Designing a minibinder for the acetyltransferase YpeA

The target is YpeA, a bacterial acetyltransferase, or possibly one domain of it.

Target sequence: MEPAPLSAIREFRPEDYETVRALWVRAGLALRPGDDLPDLLRFVERNPGLFLVAERDGEIVGTVMGADDGRRGWVYHLAVEPRLQGRGIGRRLMAEVEARLAARGVPKVNLHVAEGNERVVGFYRRLGYEPGGARMLGKYLR

The starting minibinder, 81 residues long: MKKLKIKVDDEDVKLIPNFPDEKGNHYLEFAADEGLSDEERRRRIRNIAKRNNLELEGIYRFRADGKDRYVAVVRPKRRKQ

Modelled complex:
């Protein structure tokens, strides 16, 4: 475990958007409908305190988006700067968003991992996440 | 993307830097005012957009650093080709 003190976790701010968007692309996340700034502002309004960034020396190096839908917690867009992966930043982001969801009374947190991404599954399993038995189906309404 | 310069001549309103985005949106930040209700703050934000001839796409209350902020998403009025 490398030094955790260099990364501070704070809430996303609107002026972070272009930096965060670029980080998502570098980290290999596909940008989708719902990822522009007005959509993120709407997300934060519904989920205050759950869109977090990790900062190192004034530079954003990671993100996580937590959601509470009234029944379950969710995690989206966990991303870490590629050159800084493997240093515990992702674990710290997850720990913080999980703690905030737990403090709201959320009993269980779900997330999705793309099929075939066994390395990412391994990361989450070390954090206590287990594969579900359910198939995910989606439909765009717009 | 087309760039629009917005003049803001009222109160504690700040244009968030590094915009507009690709859709032409600009973002105006307003501090939460301890003396104003949510409804009153939103009304004042609407009035500021109107005075500056801006289309108001939405107003979002956003928490940062333990404080509420308001962000208005605005564009120049349509039909200005």

The site spans target residues E11 to E15 and much of D36 to E45, where charged side chains mix with nonpolar ones. Every structure and outcome here is computed, and no binding measurement backs any of them. Each round changes the reference, meaning the best design so far, and every change is in the binder.

1. What happens with R42K in the first helix, R61I and R63K in strand 3, and R69K in strand 4? Prediction: the variant ranks lower than the start. Three changes keep a positive charge and one removes it, but neither design can be placed reliably on the target, so contacts offer no explanation.

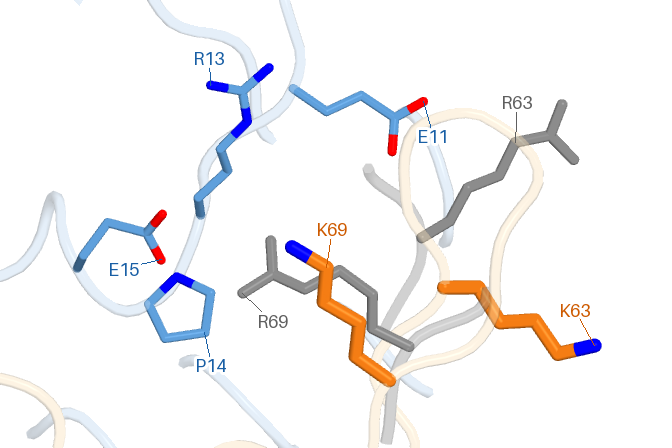
R63K and R69K, with old side chains in gray, new ones in orange, and target E11, R13, P14 and E15 in blue. In every panel, a dashed line is a polar contact in that particular model; the text follows the consensus of the predictions, so the two can differ.

2. How do I16E, Y27L, I59L and V73A, one in each strand, fare together? Prediction: they are expected to be deleterious. Shrinking or charging these side chains might disturb the sheet's packing, but the binding arrangement is uncertain before and after.

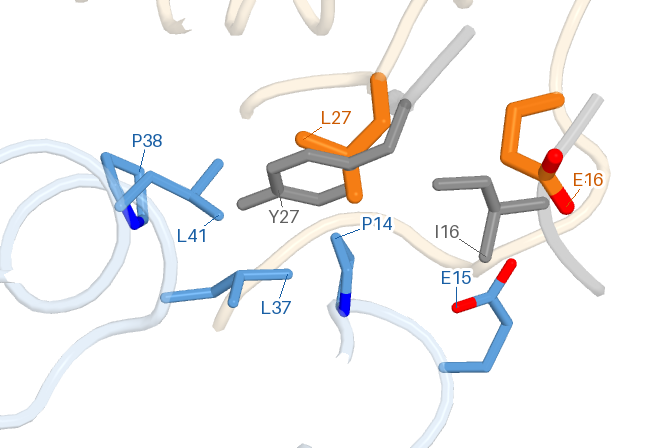
Y27L and I16E with target P14, E15, L37, P38 and L41.

3. What does Y27N do alone? Prediction: it comes out behind, and the start remains the reference. A small amide replaces an aromatic ring in strand 2. The ring may be useful, although neither design docks clearly enough to show why.

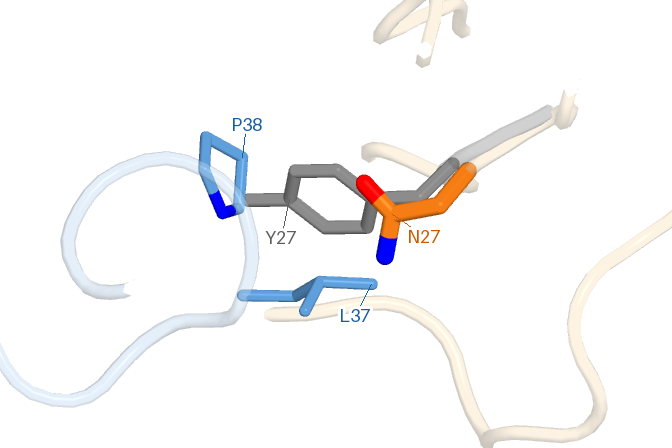
Y27N near target L37 and P38, with the old binder laid onto the new pose.

4. What about R63F in strand 3? Prediction: it ranks higher and becomes the reference. The binder now takes a definite position on the target. Its new phenylalanine only grazes target E11, which hardly explains the gain.

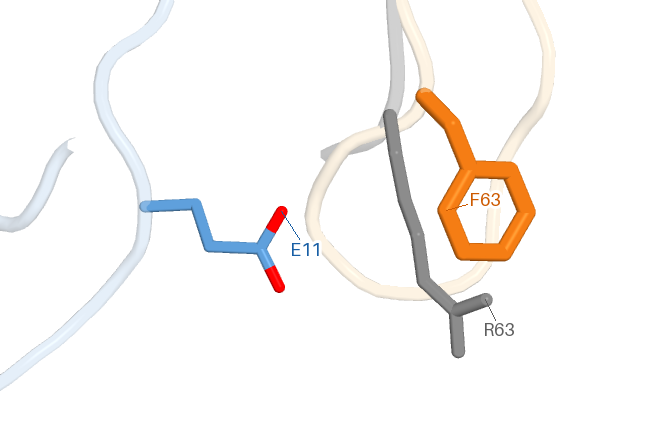
R63F beside target E11.

5. Where do F19Y, E29K, R42E and R61K leave the design? Prediction: far behind, with no dependable docking. In the reference, binder F19 rests against target Y17 and L37, binder E29 lies near target E15, and binder R42 and R61 reach target E45 through a salt bridge and a backbone hydrogen bond, respectively. Reversing the charge at binder position 42 plausibly turns attraction into repulsion, though any of the changes could contribute.

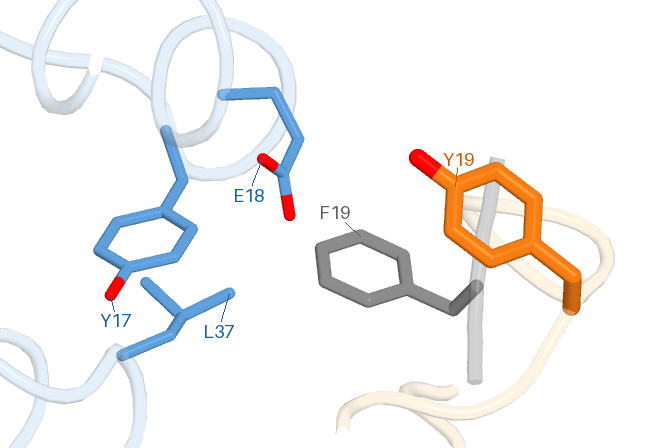
F19Y with target Y17, E18 and L37, the variant laid onto the earlier pose.

6. What follows from Y60K and V73W? Prediction: the variant is modelled to bind much more weakly, and its placement becomes uncertain. Binder Y60 lies against target L41 and R42 in the reference, and binder V73 against target P38. Lysine may be unwelcome beside the target's arginine, and tryptophan may be too bulky.

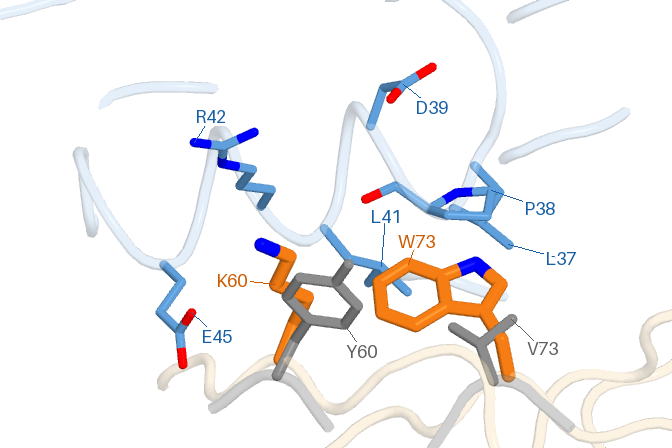
Y60K and V73W with target P38, L41 and R42, the variant laid onto the earlier pose.

7. How does the set F19L, R42K, Y60L and R61L compare? Prediction: it ranks far lower, without a clear binding arrangement. The binder gives up the rings that meet target L37 and L41, and both residues bonded to target E45 change. Leucine may cover the surface less well than a ring, but this round cannot separate the effects.

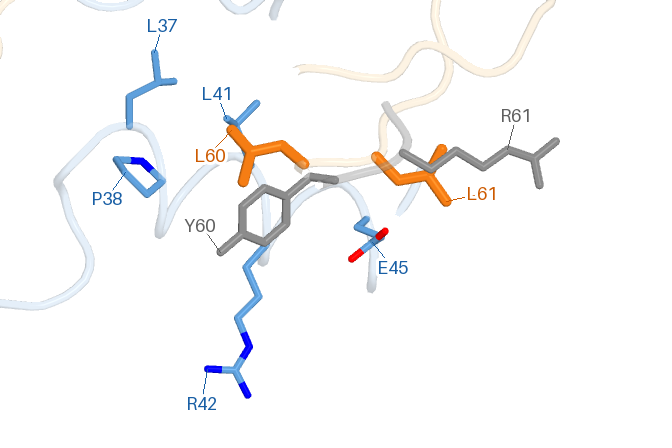
Y60L and R61L with target L41, R42 and E45, the variant laid onto the earlier pose.

8. What do two tyrosines, N25Y and F62Y, bring? Prediction: the pair is deleterious in the model, and the docking becomes unreliable. In the reference, binder N25 in strand 2 skims target P38, while binder F62 in strand 3 sits against target P14 and V44. Either the added bulk or the new hydroxyl could be responsible.

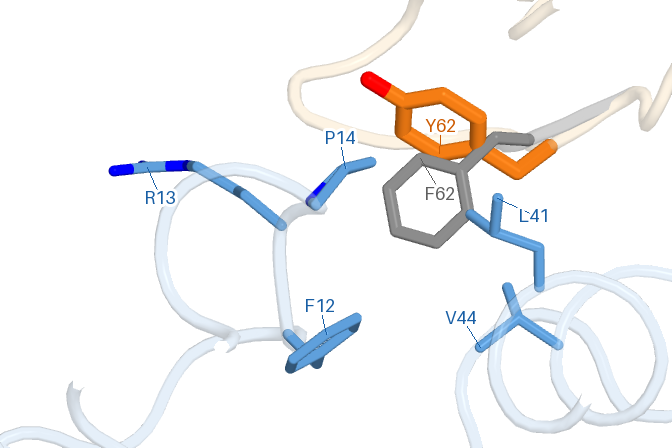
F62Y with target F12, R13, P14, L41 and V44.

9. What is the effect of F19I, R42D, F62L and R69M? Prediction: much weaker computed binding, with no settled placement. Two interface rings disappear, along with the salt bridges from binder R42 to target E45 and binder R69 to target E15. These losses presumably outweigh any relief from removing R69's positive charge near target R13.

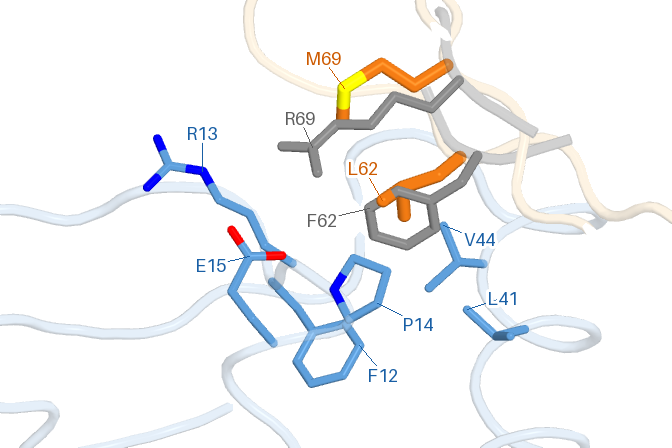
F62L and R69M with target R13, P14, E15 and V44.

10. How do P17K, E22D, F63R and K80S fare? Prediction: they come out ahead, and all four carry forward. Where proline makes no lasting contact, binder K17 in strand 1 lies along target E15 and forms a salt bridge with it. Binder F19 shifts from target Y17 toward P14 and E15, while binder I16 and V73 lose touch with target E15 and P38, respectively. In the binder's loops, position 22 loses a faint contact with target R21 and position 80 stays clear. The restored R63 merely brushes target E11 and F12, so phenylalanine there is dispensable in this setting. The new charge pair is a plausible, unisolated cause.

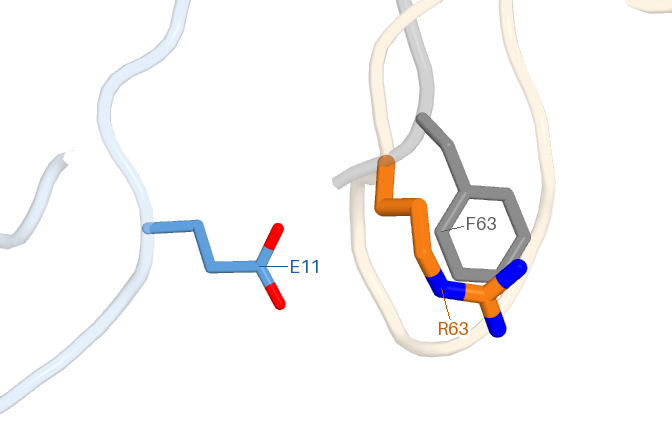
F63R beside target E11.

11. Does E29L in strand 2 make a difference? Prediction: it is neutral, and the reference stays. Leucine removes a negative charge near target E15 and touches target P14. Both look helpful, so the contacts leave the tie unexplained.

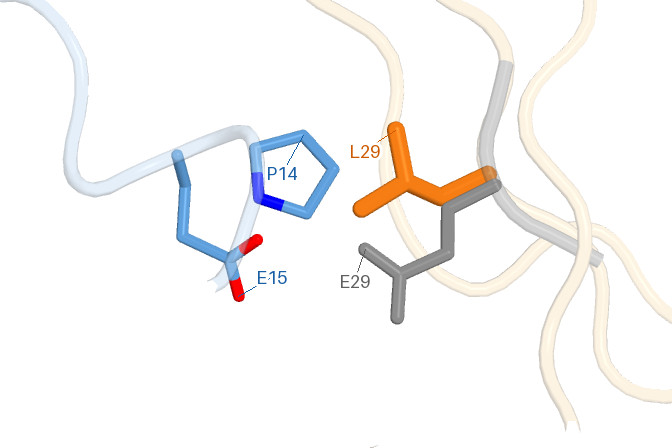
E29L with target P14 and E15.

12. What about E29R together with V71S? Prediction: the variant ranks lower. Binder R29 gains a salt bridge to target E15, but in strand 4, serine keeps valine's contact with target L41 while losing that with P14. A small polar side chain on this nonpolar patch may cost more than the bridge returns, though neither change is tested alone.

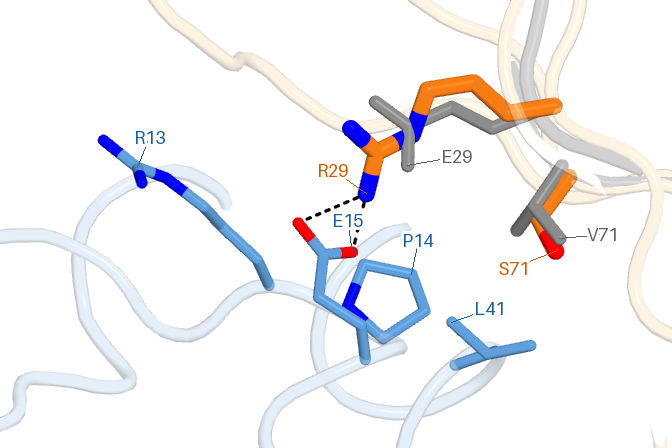
E29R and V71S with target R13, P14, E15 and L41.

13. What happens when S80K restores the original lysine? Prediction: the ranking is about the same, so S80 stays. Neither side chain in this terminal loop holds a contact with the target, suggesting that K80S matters little to the gain in round 10.

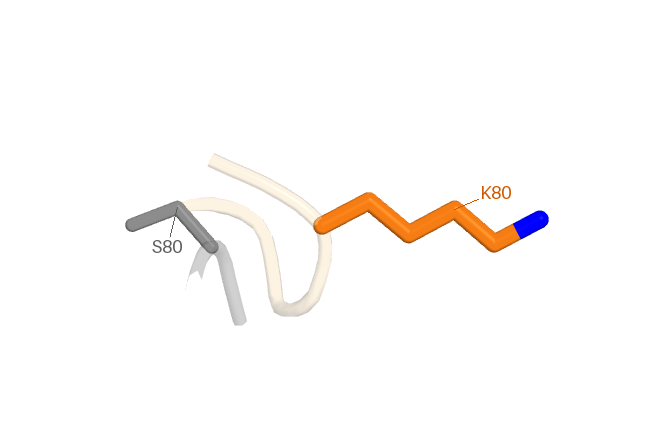
S80K, with the old binder laid onto the new pose and no target residue near enough to draw.

14. What does R42M do by itself? Prediction: the variant is expected to bind more weakly. Methionine is long but uncharged, and the helix loses its salt bridge to target E45. A new hydrogen bond from binder Y60 to the target's own R42 apparently fails to compensate. This single change supports a role for the charge pair.

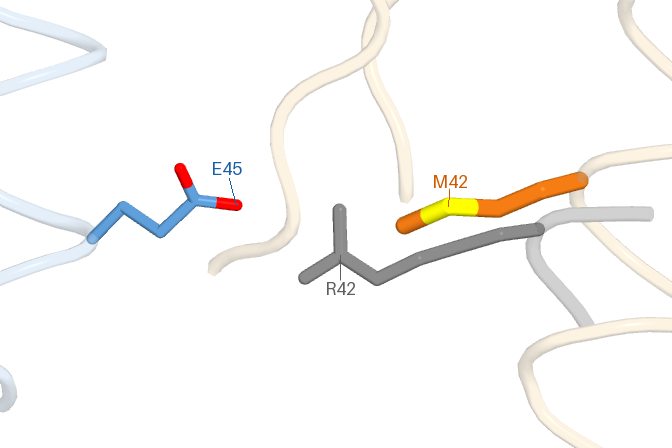
R42M beside target E45.

15. How does I59V, a trim in strand 3, compare? Prediction: it ranks higher and becomes the reference. Both side chains only skim target E45, while binder E29 now settles against target P14. A subtle adjustment of the sheet is possible, but the local contacts do not account for the gain.

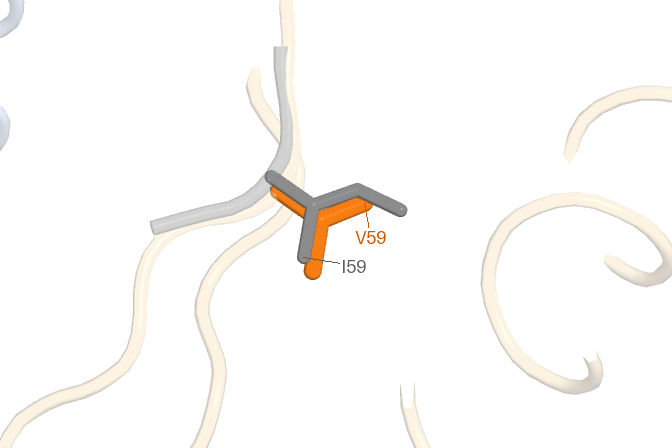
I59V, with no target residue near enough to draw.

16. What comes of E29Y, R42M, V59P and V71S? Prediction: the variant falls far behind and no longer docks convincingly. It removes the arginine paired with target E45 and the valine against target P14 and L41, and puts a large ring at binder position 29, near target P14 and E15. Proline, lacking a backbone NH, may also disrupt strand 3.

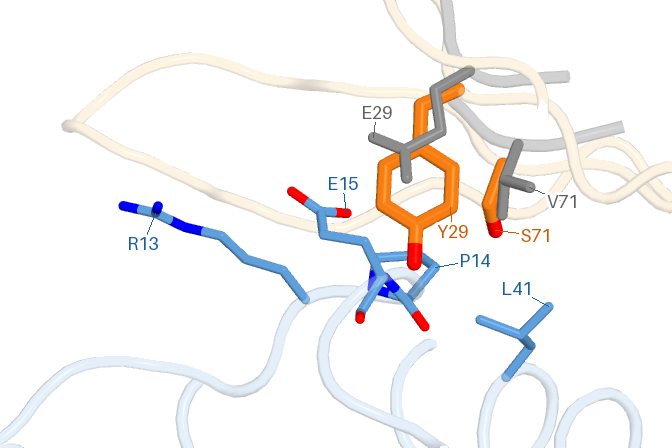
E29Y and V71S with target R13, P14, E15 and L41, the variant laid onto the earlier pose.

17. Where do E29A and F62Y leave the design? Prediction: it is modelled to bind more tightly, and both changes are kept. Alanine gives up contact with target P14 but removes the like charge near target E15. Tyrosine lies against target R13 and P14, just as phenylalanine does. Neither change earns sole credit: removing that charge is neutral in round 11, and F62Y belongs to a losing pair on an earlier reference in round 8.

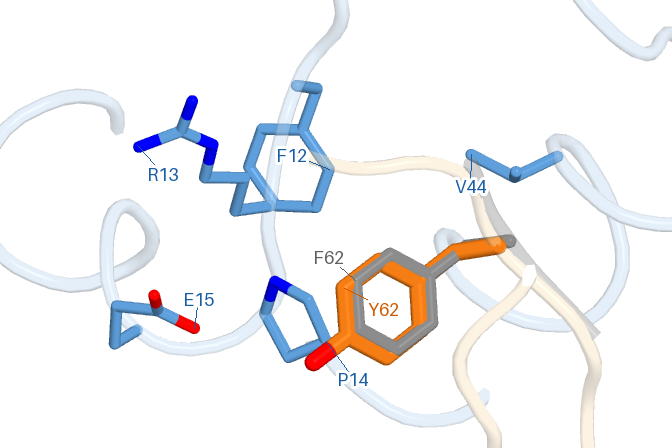
F62Y with target F12, R13, P14, E15 and V44.

The best design overall comes from round 17: MKKLKIKVDDEDVKLIKNFPDDKGNHYLAFAADEGLSDEERRRRIRNIAKRNNLELEGVYRYRADGKDRYVAVVRPKRRSQ

It carries P17K, E22D, E29A, I59V, F62Y and K80S, ranks far higher than the start, and has a confidently predicted interface.

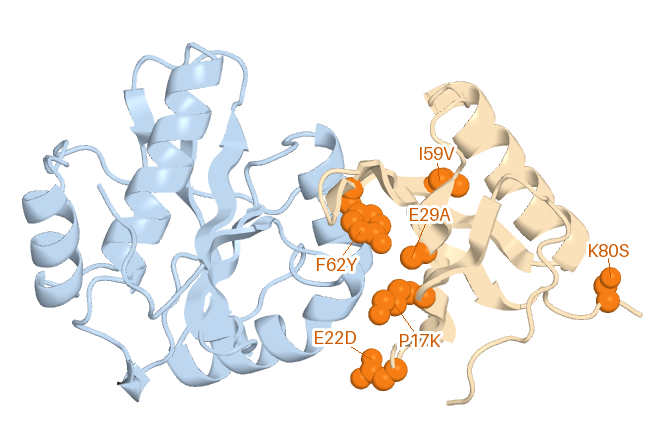
The whole final complex, with the target pale blue, the binder pale orange and side chains that differ from the start as orange spheres.

The predictions favor a sheet that covers the target's nonpolar patch with aromatic and hydrophobic side chains. Binder F19 meets target P14, E15 and L37; binder Y27 meets L37, P38 and L41; binder Y60 meets L41 and R42; and binder Y62 meets R13 and P14. Binder V71 sits against target P14 and L41, and binder A64 against target R13.

Around that patch, the favored design matches charges. The best-supported pair is binder R42 with target E45, which also takes a backbone hydrogen bond from binder R61. Binder K23, E57 and D65 pair with target D36, R42 and R13, respectively. Binder K17 lies against target E15, although their salt bridge is absent from the final model.

Elsewhere in the binder, the predictions favor valine at 59 and accept alanine or leucine at 29. They argue against losing the arginine at 42 or the ring at 27. From combined changes only, they also caution against removing the rings at 19, 60 and 62, and against serine at 71, tryptophan at 73 or proline at 59.